# Designing a nanobody against a SpoIIAA-like protein

How do you cover exposed hydrophobic side chains without stranding the polar groups around them? That was the problem at this site on a SpoIIAA-like protein from Hymenobacteraceae, where helices and loops put valine, phenylalanine and methionine among charged and amide side chains. Every structure and binding outcome below came from computation, not experiment.

Target sequence: MVYYESEYATMKYFERERLVFTQYHGFTPSEELRRILAAVLDLVSTKEVELGLGDSRNMKVIRPADQEYINTVWFPEFLRLSKIRKSASIESTDVFNRMATKNILQTIGDRIPFEFQYFDSLKEACHWLGVDPAILSQ

Starting nanobody (VHH): QVQLQESGGGLVQAGGSLRLSCAASGYSISNFYLGWYRQAPGKEREFVAAIDTGGNTEYADSVKGRFTISRDNAKNTVYLQMNSLKPEDTAVYYCAAYDVIRGDGIYWGQGTQVTVSS

Here is the predicted structure of the unmutated complex.
């Protein structure tokens, strides 16, 4: 099920797998990033979500102000609402996105209560999550 | 538009050092992520080092421990200190800047040649 879709992101919910799969594209305006993040909160608070998969390969830099918003506003609320136990991510090919992500993880990483790991491919990430990668094409 | 001009390249023997400078004009670099890339003949341009607005750095594995990126916002300049140079470091080195407010792509300098002889 497509839960959220815009020029900058596609978010799919797989009910049987209890998986949220989000793909990011481009340089996300701050207002759009907040809508994407709010959609994550809505999904994890209203549905059975245990697994996360993020595909950031085509994502550009995250603005410093947006990094601060994630760390100080969004992440605490996510922790309160979420039952995610494993989350996998594929890093951006853009070094500046990876630096922004590293800054976020340096701030919040020790507070992540679930298993979190980076992978080189969606196939490897799915295997680690225990899901069939073929479902992502639906 | 920000304009970037590299300097400090040249010929150096293996084991030697060089310091590259990249002077920016048009805009203050304080709102820019900055980086160095390099391109050897017949190869794709590759990432070397980056520094964000807060001074955090990232390096390619092939240069970690040998190269240091730094920025001087007051002089509108980014630097690459290259130590323990190897022949495989021979390339044209490009300064790069990314405006994290506007997000309108990477600005490139013209490049400076670094040649490391064995």
């Amino acid at each position: 099920m497509v839960y959220y879709e815009s020029e900058y992101a596609t978010m799919k919910y797989f009910e049987r797998e209890r998986l949220v799969f989000t793909q990011y594209h481009g340089f996300t305006p701050s207002e759009e990033l907040r809508r994407i993040l709010a959609a994550v909160l809505d999904l994890v608070s209203t549905k059975e979500v245990e697994l996360g998969l993020g595909d950031s390969r085509n994502m550009k830099v995250i603005r410093p102000a947006d990094q601060e918003y994630i760390n100080t506003v969004w992440f605490p609320e996510f922790l309160r609402l979420s039952k995610i136990r494993k989350s996998a991510s594929i890093e951006s090919t853009d070094v500046f996105n990876r630096m922004a992500t590293k800054n976020i993880l340096q701030t919040i990483g020790d507070r992540i209560p679930f298993e979190f790991q980076y992978f080189d491919s969606l196939k490897e990430a799915c295997h680690w999550l225990g899901v069939d990668p073929a479902i992502l094409s639906q | 538009q920000v304009q970037l001009q590299e300097s400090g390249g040249g010929l150096v023997q293996a084991g030697g050092s060089l310091r590259l400078s990249c002077a920016a004009s048009g805009y203050s670099i304080s709102n820019f992520y900055l980086g160095w890339y390099r391109q050897a003949p017949g190869k794709e341009r590759e990432f070397v080092a980056a520094i964000d607005t807060g001074g955090n750095t990232e390096y390619a594995d092939s240069v970690k421990g040998r190269f240091t990126i730094s920025r001087d916002n007051a002089k509108n300049t980014v630097y690459l200190q290259m130590n323990s140079l190897k022949p495989e470091d021979t390339a044209v080195y490009y300064c790069a800047a990314y405006d994290v407010i506007r997000g309108d792509g990477i600005y490139w300098g013209q490049g400076t040649q670094v040649t490391v002889s064995s």

Numbering runs sequentially along each chain, not by an antibody scheme. Every edit was to the nanobody, and each design was built from and compared with the incumbent, the best design up to that point.

Initially, the nanobody's Y33, F47, A50 and Y98 covered the target's V61, V95, F96 and M99 between them. Its CDR2 made polar contacts with the target's K102 and N103, while CDR3 reached the target's R63 and P64.

## 1. N56->R and Y98->F

N56 in CDR2 had hydrogen-bonded to the target's N103, and Y98 in CDR3 had rested against the target's V61 and F96. The change was predicted to hurt binding.

No reliable bound structure emerged. Arginine may have suited the surroundings of the target's positive K102 poorly, but the two edits could not be separated.

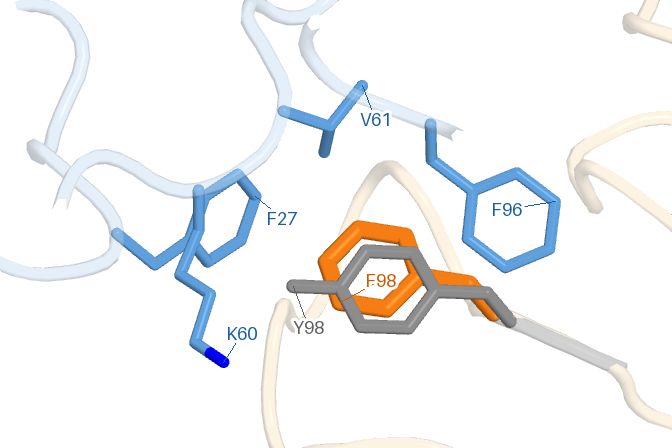
Y98->F near the target's F27, K60, V61 and F96, with the old side chain gray, the new one orange and target residues blue. Throughout, dashed lines are the polar contacts of just the one model drawn; the text goes by what most predictions agree on, which may be fewer bonds.

## 2. I101->V

I101 in CDR3 had hydrogen-bonded through its backbone to the target's R63. If tested, this design should come out level with the incumbent, by the prediction.

Valine only grazed R63. Isoleucine's extra carbon apparently added little, and the starting design stayed.

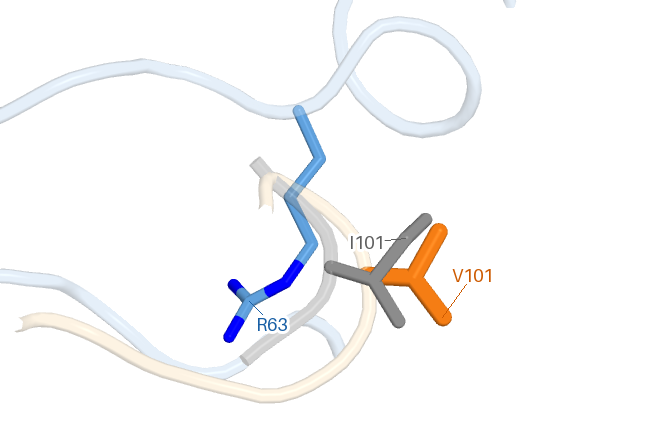
I101->V beside the target's R63.

## 3. I101->V and I106->Y

The same edit to I101, the backbone partner of the target's R63, was paired with one at CDR3's I106, which had no consistent target contact. Following these edits, the nanobody was expected to bind more tightly.

Y106 lay against the target's F27, D94 and F96 and hydrogen-bonded to D94, while V101 again only grazed R63. Nanobody E58 gained the target's V95, but A50 lost the target's M99 and N56 its hydrogen bond. Since I101->V alone was neutral, tyrosine probably supplied the gain, offering a ring to the phenylalanines and a hydroxyl to the aspartate. Both edits entered the incumbent.

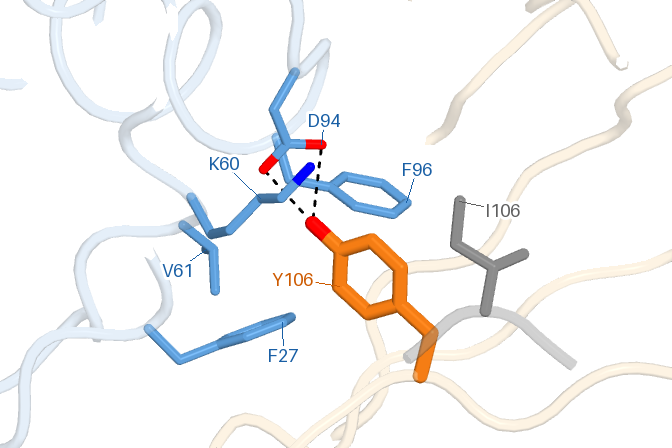
I106->Y among the target's F27, K60, V61, D94 and F96.

## 4. Y33->F and Y106->F

Y33 in CDR1 had touched the target's V61 and F96, while Y106 had spanned the target's F27, D94 and F96. With both hydroxyls removed, the nanobody was predicted to bind worse.

F33 kept those contacts and added the target's P64, but F106 retained only F96 and lost the D94 hydrogen bond. That pointed toward position 106, without proving it.

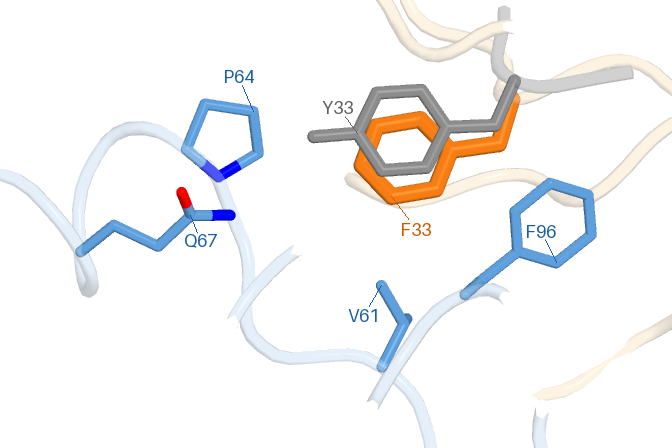
Y33->F near the target's V61, P64, Q67 and F96.

## 5. A50->I

A50 in CDR2 had sat against the target's V95 and F96. The change was predicted to hurt binding badly.

The complex could not be modelled with confidence. A branched side chain probably needed more room than this close approach allowed, however hydrophobic its neighbors.

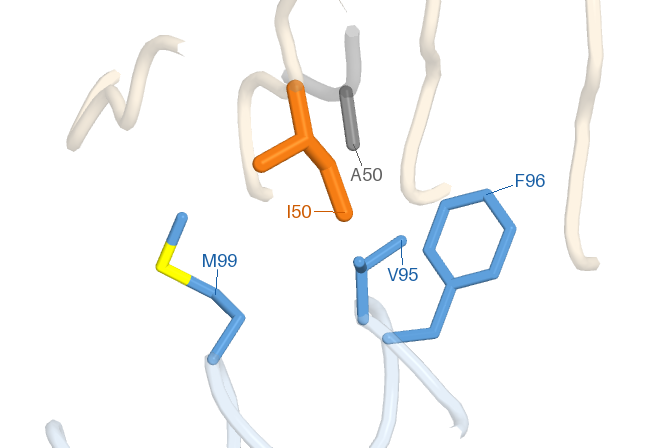
A50->I beside the target's V95, F96 and M99.

## 6. L34->H, N56->S and D104->R

L34 in CDR1 had only brushed the target's F96, and N56 the target's M99 and N103. D104 in CDR3 had no stable partner. If tested, this design should come out ahead of the incumbent, according to the model.

H34 and S56 remained marginal, but R104 hydrogen-bonded to the target's Y8 and lay against its P29. The nanobody's Y98 and the backbone of its G103 gained hydrogen bonds to the target's R63. Nanobody Y33 reached the target's P64, while Y98 left F96. Arginine's reach may have helped, although no edit was isolated. All three were carried forward.

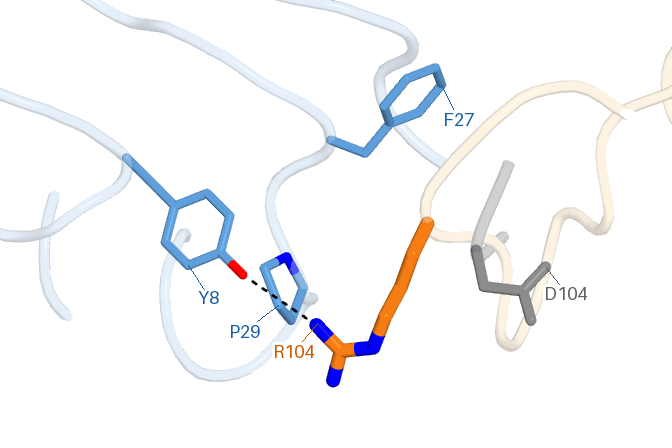
D104->R near the target's Y8, F27 and P29.

## 7. D52->N

D52 in CDR2 had leaned on the target's M99. Following this edit, the nanobody was expected to bind about as tightly as the incumbent.

The similarly shaped asparagine kept that contact, suggesting the charge mattered little. The incumbent kept D52.

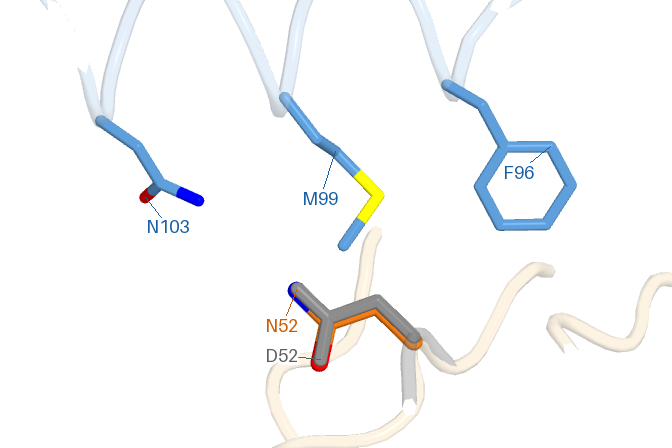
D52->N near the target's F96, M99 and N103.

## 8. Y98->A

Y98 had been touching the target's F27 and V61 and hydrogen-bonding to its R63. Given alanine there, the nanobody was predicted to bind better.

A98 contacted the target's F96. The nanobody's A50 regained the target's M99, D52 hydrogen-bonded to N103 and V100 reached V61. In exchange, A50 and E58 lost the target's V95, and V101 lost a backbone hydrogen bond to R63. Removing the ring may have let the surrounding residues settle into a better fit. A98 joined the incumbent.

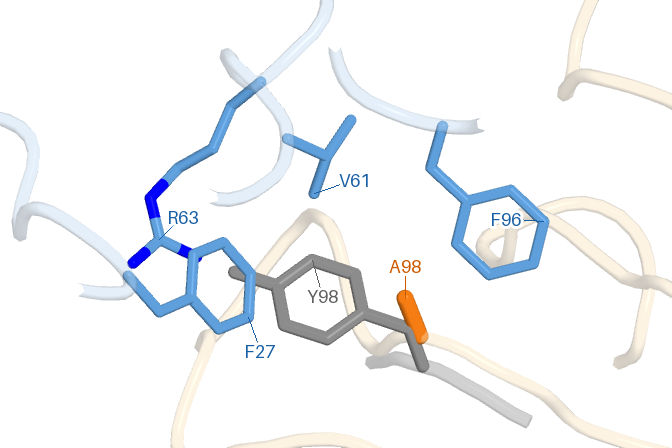
Y98->A among the target's F27, V61, R63 and F96.

## 9. G103->W

The nanobody's G103, in CDR3, had made a backbone hydrogen bond to the target's R63. The change was predicted to hurt binding severely.

Tryptophan reached the target's F27 but gave up that bond. Nanobody Y106 lost F27 and V100 lost R63, although A50 regained the target's V95. The bulky ring probably displaced useful contacts and disturbed a loop shape that glycine allowed.

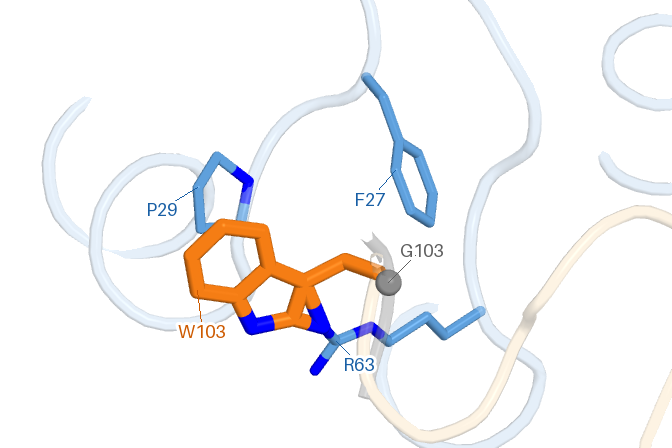
G103->W near the target's F27, P29 and R63.

## 10. A98->L, V100->D and R102->W

Within CDR3, A98 had touched the target's F96, V100 had covered its V61, R63 and P64, and R102 had no lasting contact. If tested, this design should come out far behind the incumbent, on the computed evidence.

L98 touched the target's F27, V61 and F96, and W102 found its P29. D100 kept only R63, adding a backbone hydrogen bond, while Y106 lost the target's K60 and V61. Renewed bulk at 98 or a charge facing nonpolar residues could each have been responsible.

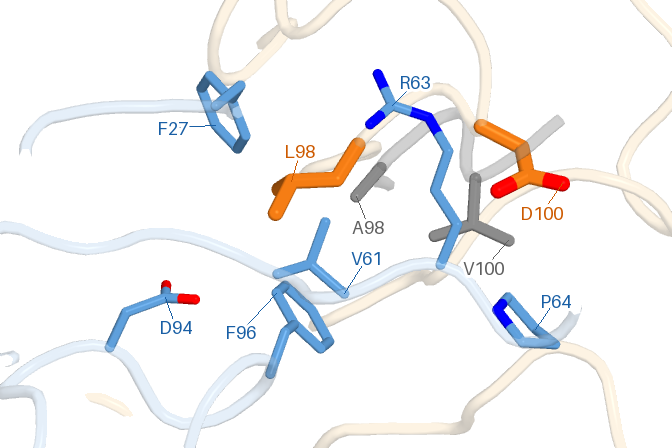
V100->D and A98->L near the target's F27, V61, R63, P64, D94 and F96.

## 11. H34->L and Y106->T

H34 had only skimmed the target's F96. Y106 now contacted the target's F27, K60, V61, D94 and F96, hydrogen-bonding to D94 and the V61 backbone. Following these edits, the nanobody was expected to bind far less tightly.

No trustworthy placement was found. Leucine had been tolerated at 34 earlier, so the likelier cause was threonine, whose short side chain could hardly span the same pocket.

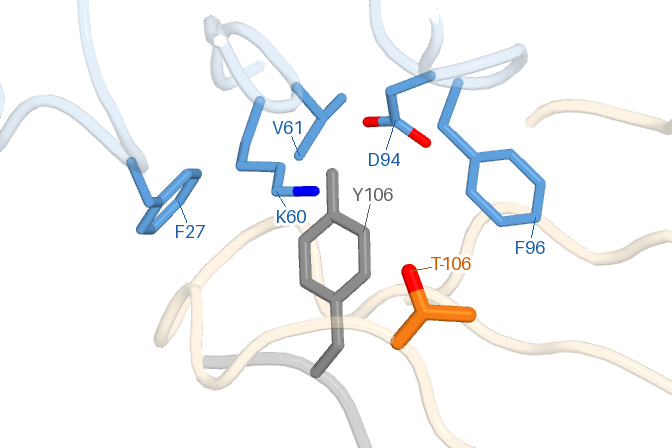
Y106->T among the target's F27, K60, V61, D94 and F96.

## 12. G35->K and G105->Y

G35, by CDR1, had made glancing contact with the target's F96, as had CDR3's G105 with the target's F27. Given these edits, the nanobody was predicted to bind much worse.

The binding mode became uncertain, leaving no contacts to explain the result. Either large side chain might have crowded the interface.

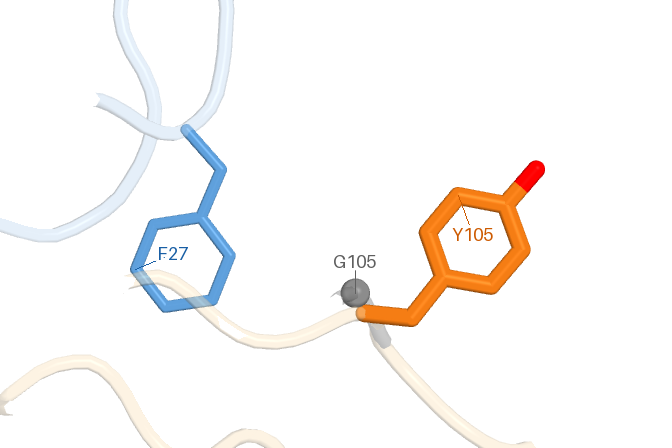
G105->Y near the target's F27, with the variant laid onto the earlier design's pose.

## 13. I51->Q, A96->D and Y106->Q

CDR2's I51 had lightly touched the target's M99, and CDR3's A96 the target's F96. Y106 had filled the pocket around the target's D94. The change was predicted to hurt binding greatly.

Q51 stayed marginal, D96 pressed against the target's F96, and Q106 held no consistent contact. Nanobody V100 lost the target's R63, while A50 regained V95. Vacating the pocket and placing a carboxylate against a phenyl ring were both plausible costs.

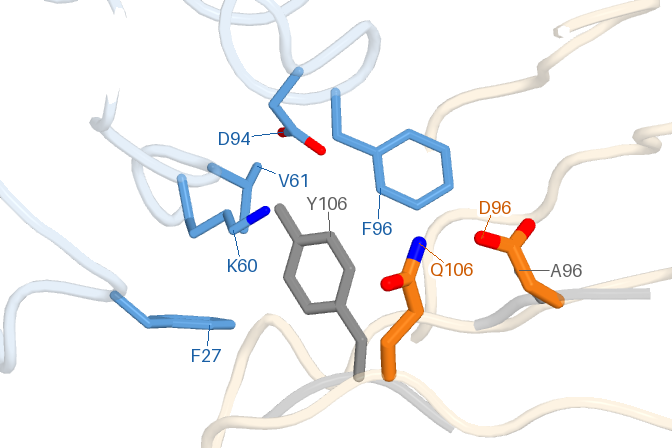
Y106->Q and A96->D near the target's F27, K60, V61, D94 and F96.

## 14. D52->S, V100->A and Y106->P

D52 had contacted the target's M99 and N103, V100 its V61, R63 and P64, and Y106 the pocket around its D94. If tested, this design should come out far behind the incumbent, the model suggested.

No dependable complex was obtained. All three edits shortened contacting side chains, and proline may also have distorted CDR3, so no single cause stood out.

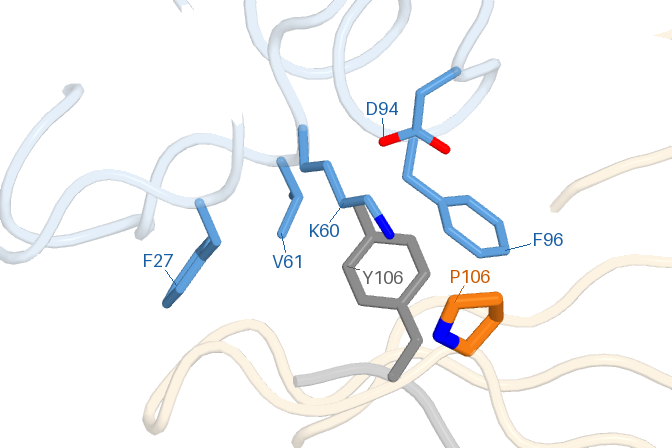
Y106->P among the target's F27, K60, V61, D94 and F96.

## 15. R102->K and Y106->F

The nanobody's R102 had no regular partner, whereas Y106 had hydrogen-bonded to the target's D94 and V61 backbone from within its pocket. Following these edits, the nanobody was expected to bind far less tightly.

The model could not place it convincingly. Because the lysine edit was conservative and fell outside the contacts, the missing hydroxyl was the likelier cause.

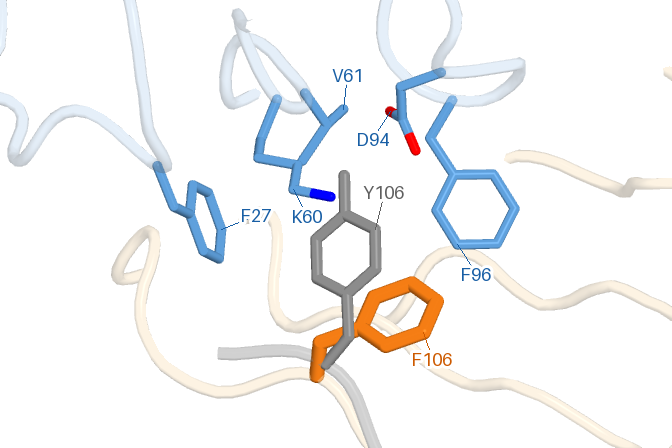
Y106->F near the target's F27, K60, V61, D94 and F96, with the variant laid onto the earlier design's pose.

## What this target wants

The best design was design 8, carrying L34->H, N56->S, Y98->A, I101->V, D104->R and I106->Y. It had a confidently modelled interface and was predicted to bind far better than the start.

Final nanobody: QVQLQESGGGLVQAGGSLRLSCAASGYSISNFYHGWYRQAPGKEREFVAAIDTGGSTEYADSVKGRFTISRDNAKNTVYLQMNSLKPEDTAVYYCAAADVVRGRGYYWGQGTQVTVSS

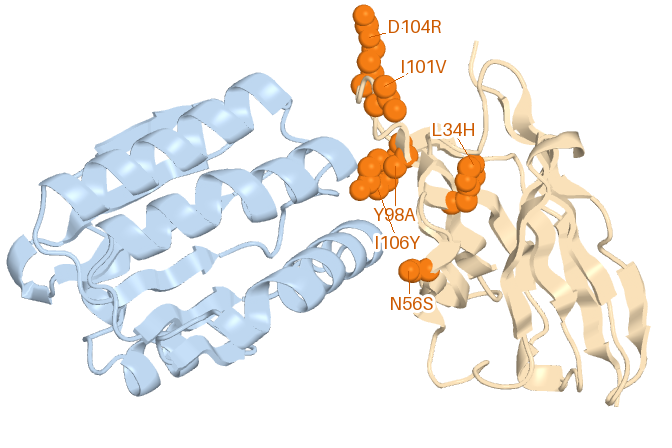
The final complex, with the target pale blue, the nanobody pale orange and side chains that differ from the start as orange spheres.

The predictions favored tyrosine at nanobody position 106, with its ring by the target's F27 and F96 and hydrogen bonds to D94 and the V61 backbone. Every design replacing it fared worse, although each carried other edits too. They also favored small residues: alanine at 50 and 98 against the target's F96, and glycine at 103, whose backbone engaged the target's R63.

Around these, nanobody Y33 and V100 covered the target's V61 and P64, with Y33 also hydrogen-bonding to Q67. Framework F47 covered the target's V95. Nanobody D52 and E58 flanked the target's M99, making a hydrogen bond to N103 and a salt bridge to K102 respectively, and asparagine served about as well at 52. R104 arrived in an improved design, but its contacts did not persist in the final interface.

The predictions argued against bulk at nanobody positions 50, 98 and 103, and against losing the ring or hydroxyl at 106. More tentatively, they disfavored enlarging the glycines at 35 and 105 or pointing charges at the target's hydrophobic patch.